The target is SecB, a protein-export chaperone from Clostridium.

Target sequence: MSKSSLTFKHYIVERVSFEINLEYSGRDLDVEMDLDTSNEIDGDNFATILDLDLFPEAVKNDFPFNMKVRLIGLFTIQNDEKEEIKESYIEKNSVSILFPYLRSIVSTYTANSNVNTTILPTINVIKYLEKKRRKDAEV

Starting nanobody, numbered sequentially along the chain: EVQLVESGGGLVQPGGSLRLSCVGSGRSFSRYSMGWYRQAPGQEPEFLARIGILGKIQYADSVKGRFTISRDLAKSTVYLQMDYLKPEDTAVYYCNAERSFGKEDAWGQGTQVTVSS

Backbone model:
């Protein structure tokens, strides 16, 4: 396979917040999350931003904790690519590269927080985001 | 979806200053690139200033040094400080929130700025 025109440089964890729900009932439940993505382009460089809200509004919804993470990935893309190819790399490939790091951050943090270790689900993150965009567009 | 409301426009003498505010509701401003534009009657909209999602600021050459964009994420507000105003700055000023390569954007209703002696 030829080398990709997309280069991942590194990531930054800009912000993590974690709040335990001390009133949590202890019920069995699946992971509930809201994941959103954004991009910011600067010439041949771009940033992809993943905003995770894990167990949103935990007290209200009886979840064990709430965790929020902003993960920023920094990338370089070849200047001579077609614009539609660049858009796909920025919107899709960069997210696919970053999501495993987000999963690792969550699992490590929850393991150290004396809660049940939480691992983000093994999902097709691109399909998840496409579904979310359709729901947002439907009003 | 984010909803935007501008305020702070009005009548000011040449050389004066105004501070425009744009307050958002719905989604957090931290997920949007925020910009200011203006449009005078019979003209195309003109880009003025933008603050990116990660805080990078850009200005149009026409206003660099006179206008300052800033934001307060806790208040979901973006500002445009306008100094040394000229009659040529007379226009309706619009706030814009943008992401997804412009596929998702929102505009305020605009606020009138008039610079006249």
């Amino acid at each position: 396979m030829s080398k990709s025109s997309l280069t991942f440089k590194h990531y930054i964890v800009e912000r993590v917040s974690f709040e335990i729900n001390l009133e949590y009932s202890g019920r069995d439940l699946d992971v509930e999350m809201d994941l959103d993505t954004s991009n910011e382009i600067d010439g041949d460089n771009f940033a992809t931003i993943l905003d995770l809200d894990l167990f949103p509004e935990a007290v209200k919804n009886d979840f064990p904790f709430n965790m929020k993470v902003r993960l920023i990935g920094l990338f370089t893309i070849q200047n001579d690519e077609k614009e539609e190819i660049k858009e796909s790399y920025i919107e899709k490939n960069s997210v696919s590269i970053l999501f495993p790091y987000l999963r690792s951050i969550v699992s490590t943090y929850t393991a150290n927080s004396n809660v049940n270790t939480t691992i983000l689900p093994t999902i097709n993150v691109i399909k998840y985001l496409e579904k979310k965009r359709r729901k947002d567009a439907e009003v | 979806e984010v909803q935007l409301v501008e305020s702070g426009g009005g009548l000011v003498q040449p050389g004066g200053s105004l501070r425009l505010s744009c307050v958002g509701s719905g989604r957090s401003f931290s997920r949007y690139s925020m910009g200011w534009y203006r449009q005078a009657p019979g003209q195309e909209p003109e880009f003025l200033a933008r603050i990116g999602i990660l805080g990078k600021i850009q200005y149009a050459d026409s206003v660099k040094g006179r206008f300052t964009i800033s934001r307060d994420l806790a208040k979901s507000t973006v500002y445009l400080q306008m100094d040394y105003l000229k009659p040529e700055d007379t226009a309706v000023y619009y706030c814009n929130a943008e992401r997804s390569f412009g596929k998702e954007d929102a505009w305020g209703q605009g606020t009138q700025v008039t610079v006249s002696s």

All structures and binding outcomes here are predicted by computation; none has been measured.

What happens with K56→L, where the binder's CDR2 lysine forms a salt bridge with the target's D42? The modelled interface deteriorates relative to the parent, the best design so far. The variant has no reliable bound pose, so its contacts are unknown, but leucine cannot pair with a carboxylate, which probably explains the loss.

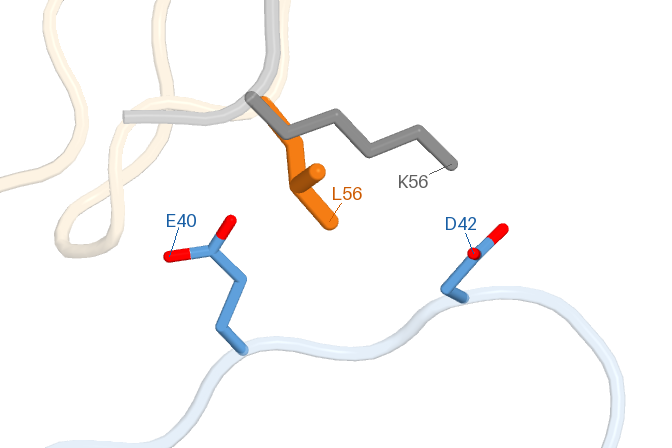
K56→L beside the target's E40 and D42, with the old side chain gray, the new one orange and target residues blue, as in all close-ups. These views use one predicted model apiece and draw its polar contacts as dashes; a bond that most other predictions lack is treated as absent in the text.

How does R31→Q fare in CDR1, where the arginine lies against the target's D36 and forms salt bridges with D36 and D51? The variant is expected to be a weaker binder and cannot be placed with confidence. Glutamine can donate hydrogen bonds, but these aspartates seem to call for a positive charge.

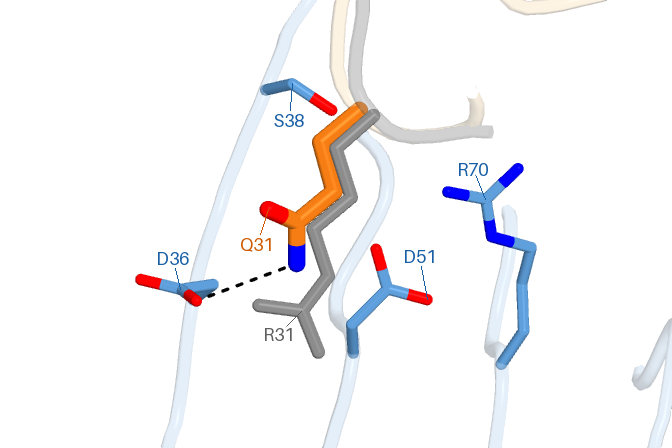
R31→Q with the target's D36, S38, D51 and R70.

What about I53→N in CDR2? The isoleucine rests against the target's I49, and its backbone hydrogen-bonds to E40. The change is predicted to be damaging, and no dependable pose emerges. Asparagine keeps the backbone groups, so the likely cost is the nonpolar contact with I49.

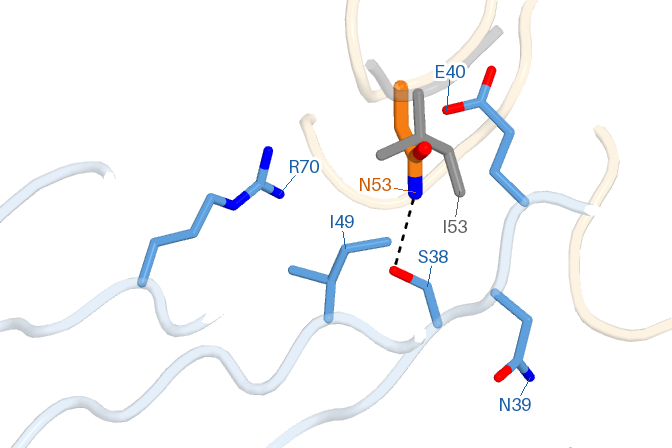
I53→N with the target's S38, N39, E40, I49 and R70.

What does G52→Y do next door, where the binder's glycine only grazes the target's E40? It is predicted to be tolerated, with no clear gain or loss. The tyrosine settles against E40, so there is apparently room for a ring, though the contact adds little. The parent keeps its glycine.

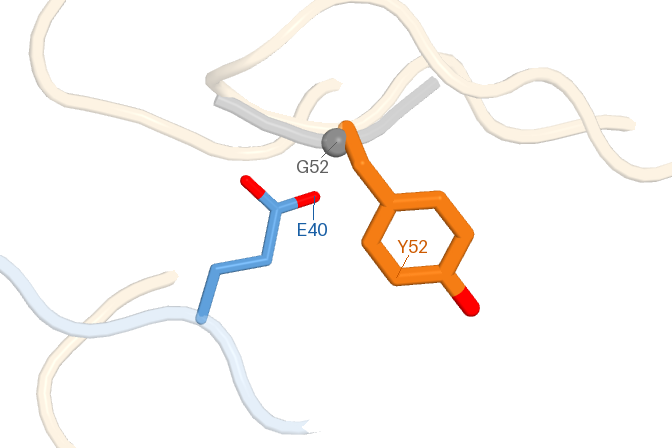
G52→Y with the target's E40.

What follows from K103→G in CDR3, whose lysine forms a salt bridge with E87 on a target helix? The change is computed to be unfavorable, leaving the binding pose uncertain. Glycine removes the charge and may also loosen the loop, and either could contribute.

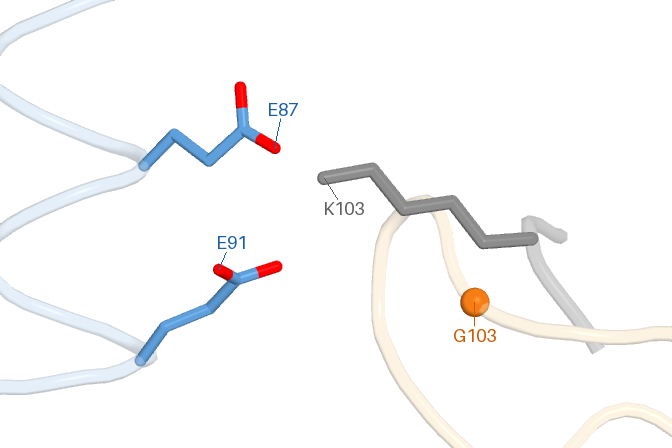
K103→G with the target's E87 and E91.

How do R27→G + S30→M + I53→L + L54→E work together? In CDR1, R27 pairs with the target's D36 and D136, and S30 makes a backbone hydrogen bond to R70. In CDR2, I53 and L54 both touch the target's I49 and bond to E40 through the backbone, while L54 also presses against E40 and I72. The modelled interface deteriorates sharply, with no trustworthy pose. No change can be singled out, although a lost positive charge and a new acid near E40 are plausible burdens.

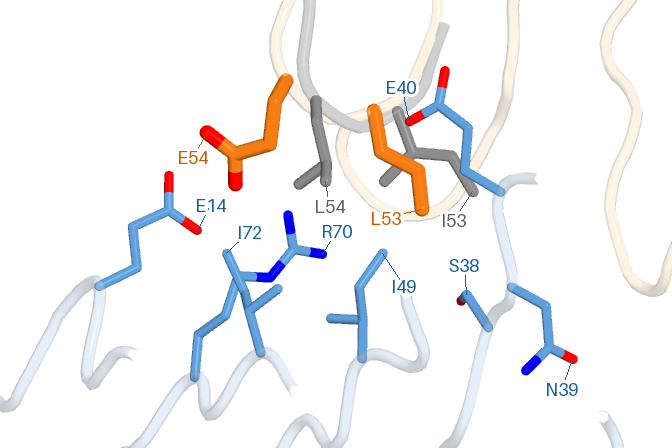
L54→E and I53→L, laid onto the parent's pose, with the target's E14, S38, N39, E40, I49, R70 and I72.

What comes of R31→H + G52→H + I53→H + F101→T? The first three residues face the target's D36 and D51, E40, and I49 respectively, while F101 in CDR3 nestles among I41, E87, I90 and E91. This variant is expected to be a much weaker binder, and its placement is unresolved. Histidine is mostly neutral and threonine is small, so charge pairing and nonpolar packing may both suffer, in unknown shares.

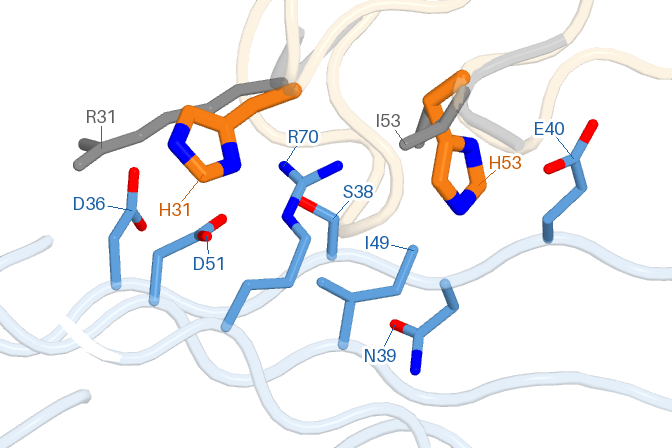
R31→H and I53→H, laid onto the parent's pose, with the target's D36, S38, N39, E40, I49, D51 and R70.

What does K56→Y make of the binder site that pairs with the target's D42? The change is expected to reduce affinity, and no convincing complex forms in the model. Tyrosine offers a hydroxyl that leucine lacks, yet both are uncharged, which again points to the salt bridge.

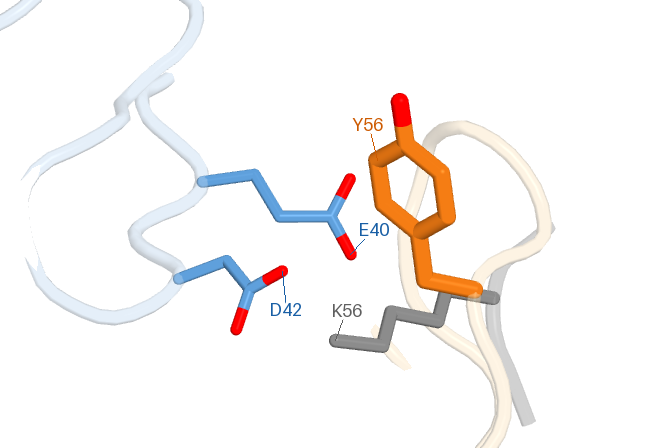
K56→Y with the target's E40 and D42.

How does L54→D fare, given that the binder's leucine lies against the target's E40, I49 and I72? It is predicted to be severely damaging, with no credible pose. Aspartate would bring a negative charge beside E40 and suit the isoleucines poorly.

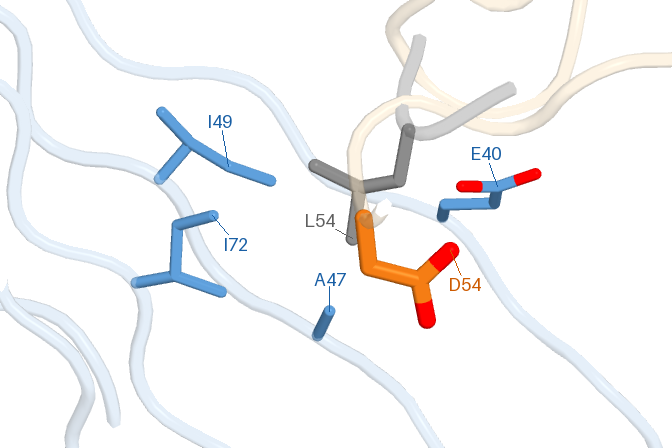
L54→D with the target's E40, A47, I49 and I72.

And L54→W, which offers the same patch of E40, I49 and I72 an aromatic ring in place of leucine? This too is computed to be strongly unfavorable, and the binder finds no settled position. Tryptophan is largely nonpolar but much bulkier, so the site appears to select for shape as well as hydrophobicity.

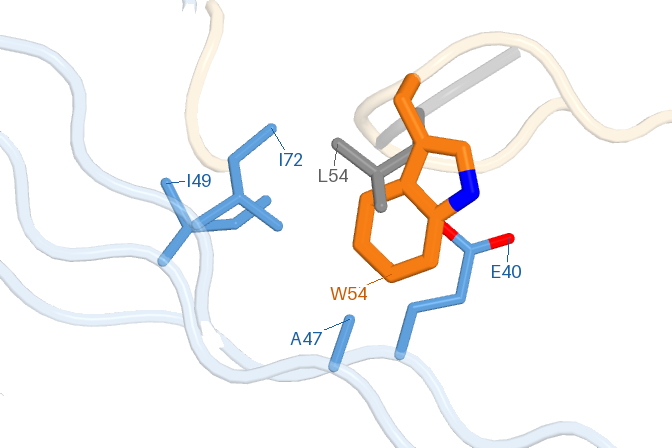
L54→W with the target's E40, A47, I49 and I72.

What is the effect of K103→F, replacing the lysine that pairs with the target's E87? The modelled interface deteriorates, and the pose is again in doubt. Since both glycine and a large ring fall short here, the missing charge is the simplest explanation.

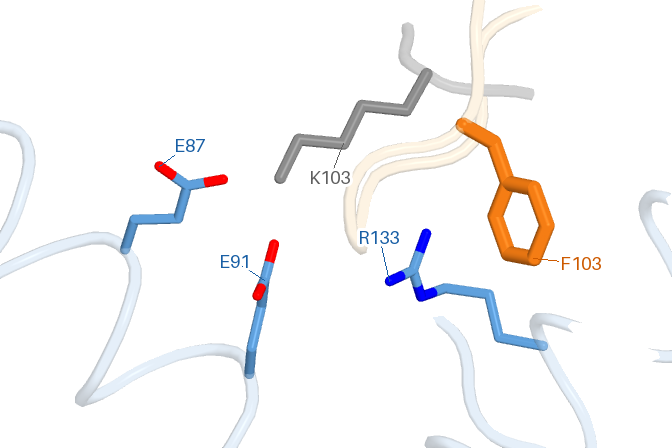
K103→F with the target's E87, E91 and R133.

What happens with G102→R, at a CDR3 glycine that has no consistent contact with the target? The modelled interface improves, and this variant becomes the parent. The arginine forms a salt bridge with the target's D36, hydrogen-bonds to the backbone of T37 and leans against R133 despite their like charges. The binder's R99 gains a hydrogen bond to S38 and F101 now touches N39, while K103 lets go of E87. Another positive charge probably suits this acidic surface, and that particular lysine pairing is evidently dispensable in the new arrangement.

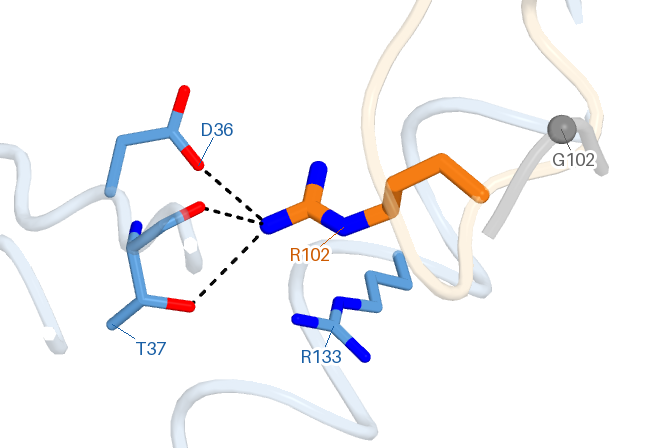
G102→R, with the old binder laid onto the new pose, beside the target's D36, T37 and R133.

How does this parent respond to S30→D + R99→K + S100→G + K103→R? S30 has its backbone bond to the target's R70, and R99 pairs with D36 and hydrogen-bonds to T37 and S38. S100 only brushes N39, and K103 now lacks a steady partner. The combination is predicted to be advantageous, and all four changes are carried forward.

D30 adds salt bridges with the target's R15 and R70. K99 keeps D36, rests against S38 and bonds backbone to backbone with N39, while G100 makes only glancing contact. R103 pairs with E91 and bonds to the T37 backbone, close to the like-charged R133. The binder's F101 trades its N39 contact for a backbone bond to E91, and R102 leaves D36 and T37. Better charge matching is a likely reason, but no change can be credited alone.

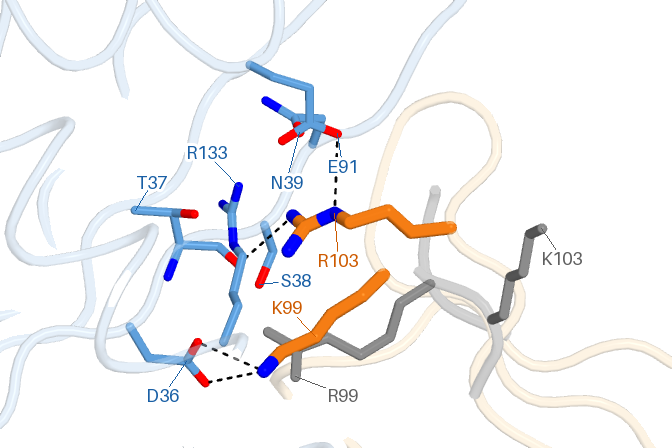
R99→K and K103→R with the target's D36, T37, S38, N39, E91 and R133.

What results from R27→K + R31→E + I53→D + F101→Y? In the parent, R27 pairs with the target's D36 and D136, R31 pairs with D36 and D51, I53 touches I49, and F101 sits against I41, E87 and I90. The set is expected to reduce affinity greatly, and yields no reliable pose. New acids facing the target's aspartates and I49 are reasonable suspects, but the result cannot judge any one change.

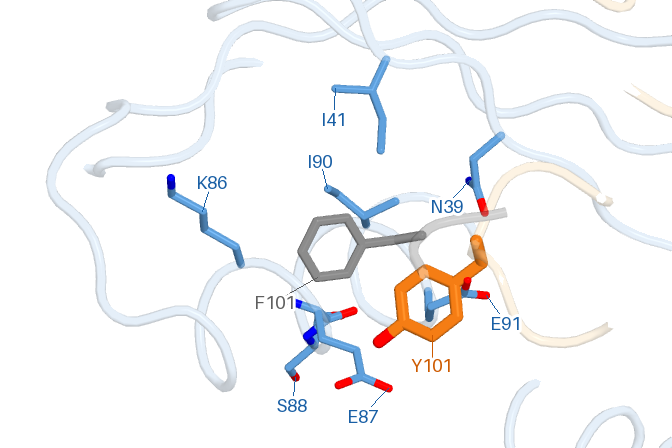
F101→Y, laid onto the parent's pose, with the target's N39, I41, K86, E87, S88, I90 and E91.

What does K56→R do to the binder's pairing with the target's D42? Predicted binding is essentially unchanged, and the parent keeps its lysine. Arginine retains D42, adds a salt bridge with E40 and hydrogen-bonds to the backbone of I41. The positive charge seems to be what matters, since the extra contacts bring no clear benefit.

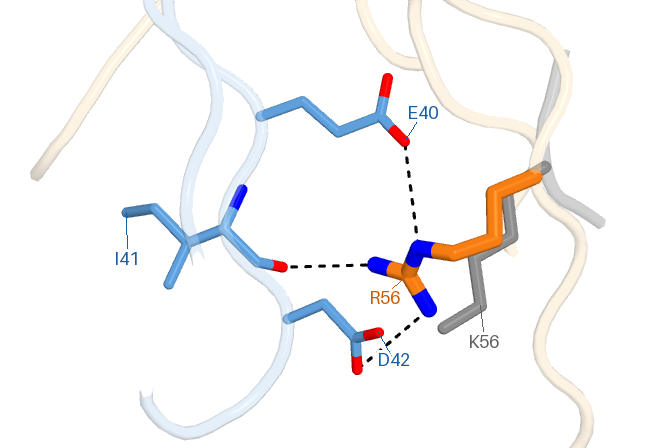
K56→R with the target's E40, I41 and D42.

How about K56→I + G100→S + F101→I + R102→G? K56 pairs with the target's D42, G100 skims N39 and E91, F101 lies against I41, E87 and I90, and R102 now pairs with E83. The variant is expected to be a weaker binder. I56 touches E40 and D42 without a salt bridge, and S100 touches N39 and hydrogen-bonds to E91. I101 retains only I41, G102 has no lasting contact, and the binder's D30 loses its salt bridge with R70. Lost charges and a smaller side chain at 101 probably outweigh the serine's new bond, though their effects cannot be separated.

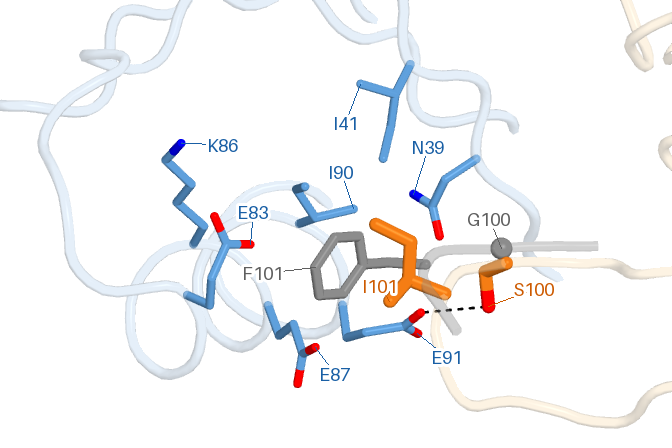
F101→I and G100→S with the target's N39, I41, E83, K86, E87, I90 and E91.

What does I53→N do in the present parent, where the isoleucine still touches the target's I49 and bonds through its backbone to E40? It is again computed to be unfavorable, this time with a pose to inspect. Asparagine keeps the E40 bond and adds hydrogen bonds to S38 and the N39 backbone, but the I49 contact disappears and the binder's F101 comes away from I41. The polar gains apparently cannot replace the nonpolar packing.

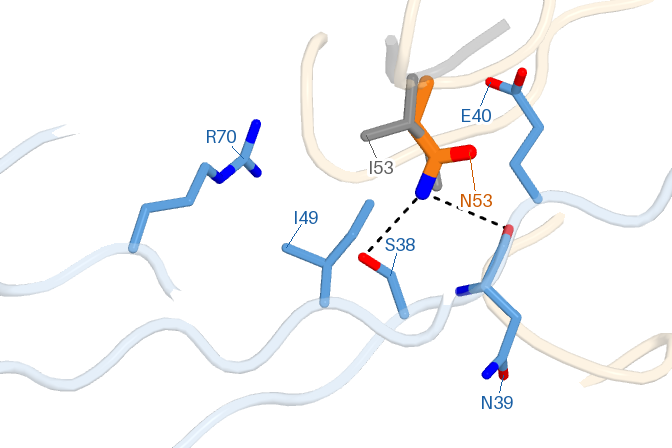
I53→N with the target's S38, N39, E40, I49 and R70.

What does F101→Y do by itself, where the binder's ring lies against the target's I41, E87 and I90 and its backbone bonds to E91? The change is expected to enhance affinity, and it is kept. Tyrosine preserves those contacts, also touches K86 and hydrogen-bonds to E83, while the binder's R102 settles against E87. The hydroxyl probably adds a polar anchor without sacrificing the ring's fit. Its earlier appearance in a poor combination thus says little about its own worth.

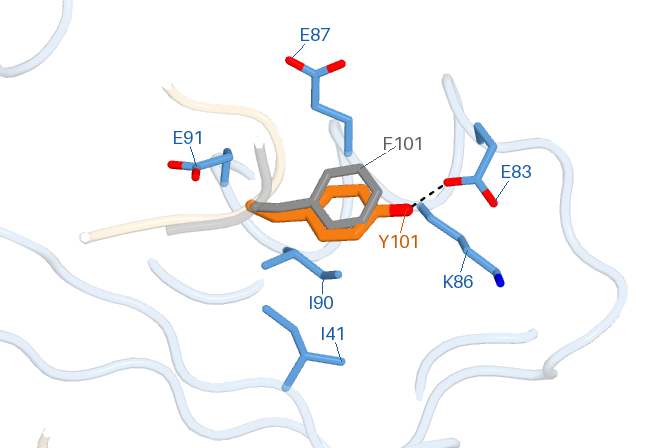
F101→Y with the target's I41, E83, K86, E87, I90 and E91.

The best design overall carries S30→D + R99→K + S100→G + F101→Y + G102→R + K103→R. It is predicted to bind far better than the starting nanobody, though confidence in its modelled interface is only moderate.

Final sequence: EVQLVESGGGLVQPGGSLRLSCVGSGRSFDRYSMGWYRQAPGQEPEFLARIGILGKIQYADSVKGRFTISRDLAKSTVYLQMDYLKPEDTAVYYCNAEKGYRREDAWGQGTQVTVSS

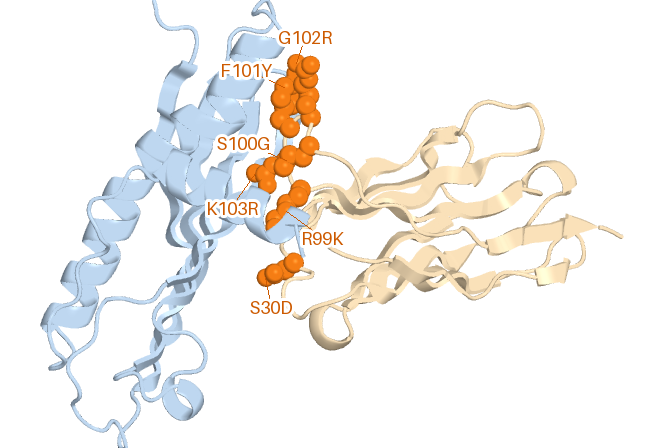
The whole final complex, with the target pale blue, the binder pale orange and side chains that differ from the start as orange spheres.

For this target, the predictions favor positive side chains facing its acidic strands and helix. The binder's R31 meets D36 and D51, lysine or arginine at 56 meets D42, K99 meets D36, and R102 and R103 meet E87 and E91. An acid appears to fit at binder position 30, opposite the target's R15 and R70, although that change is only tested in company.

The predictions also favor well-fitted nonpolar contacts: the binder's I53 and L54 against the target's I49, with L54 reaching I72 and both backbones bonded to E40. At 101 they prefer tyrosine, which lies against I41 and I90 and bonds to E83. They argue against removing the charge at 31, 56 or 103, placing asparagine at 53, or putting an acid or a bulky ring at 54.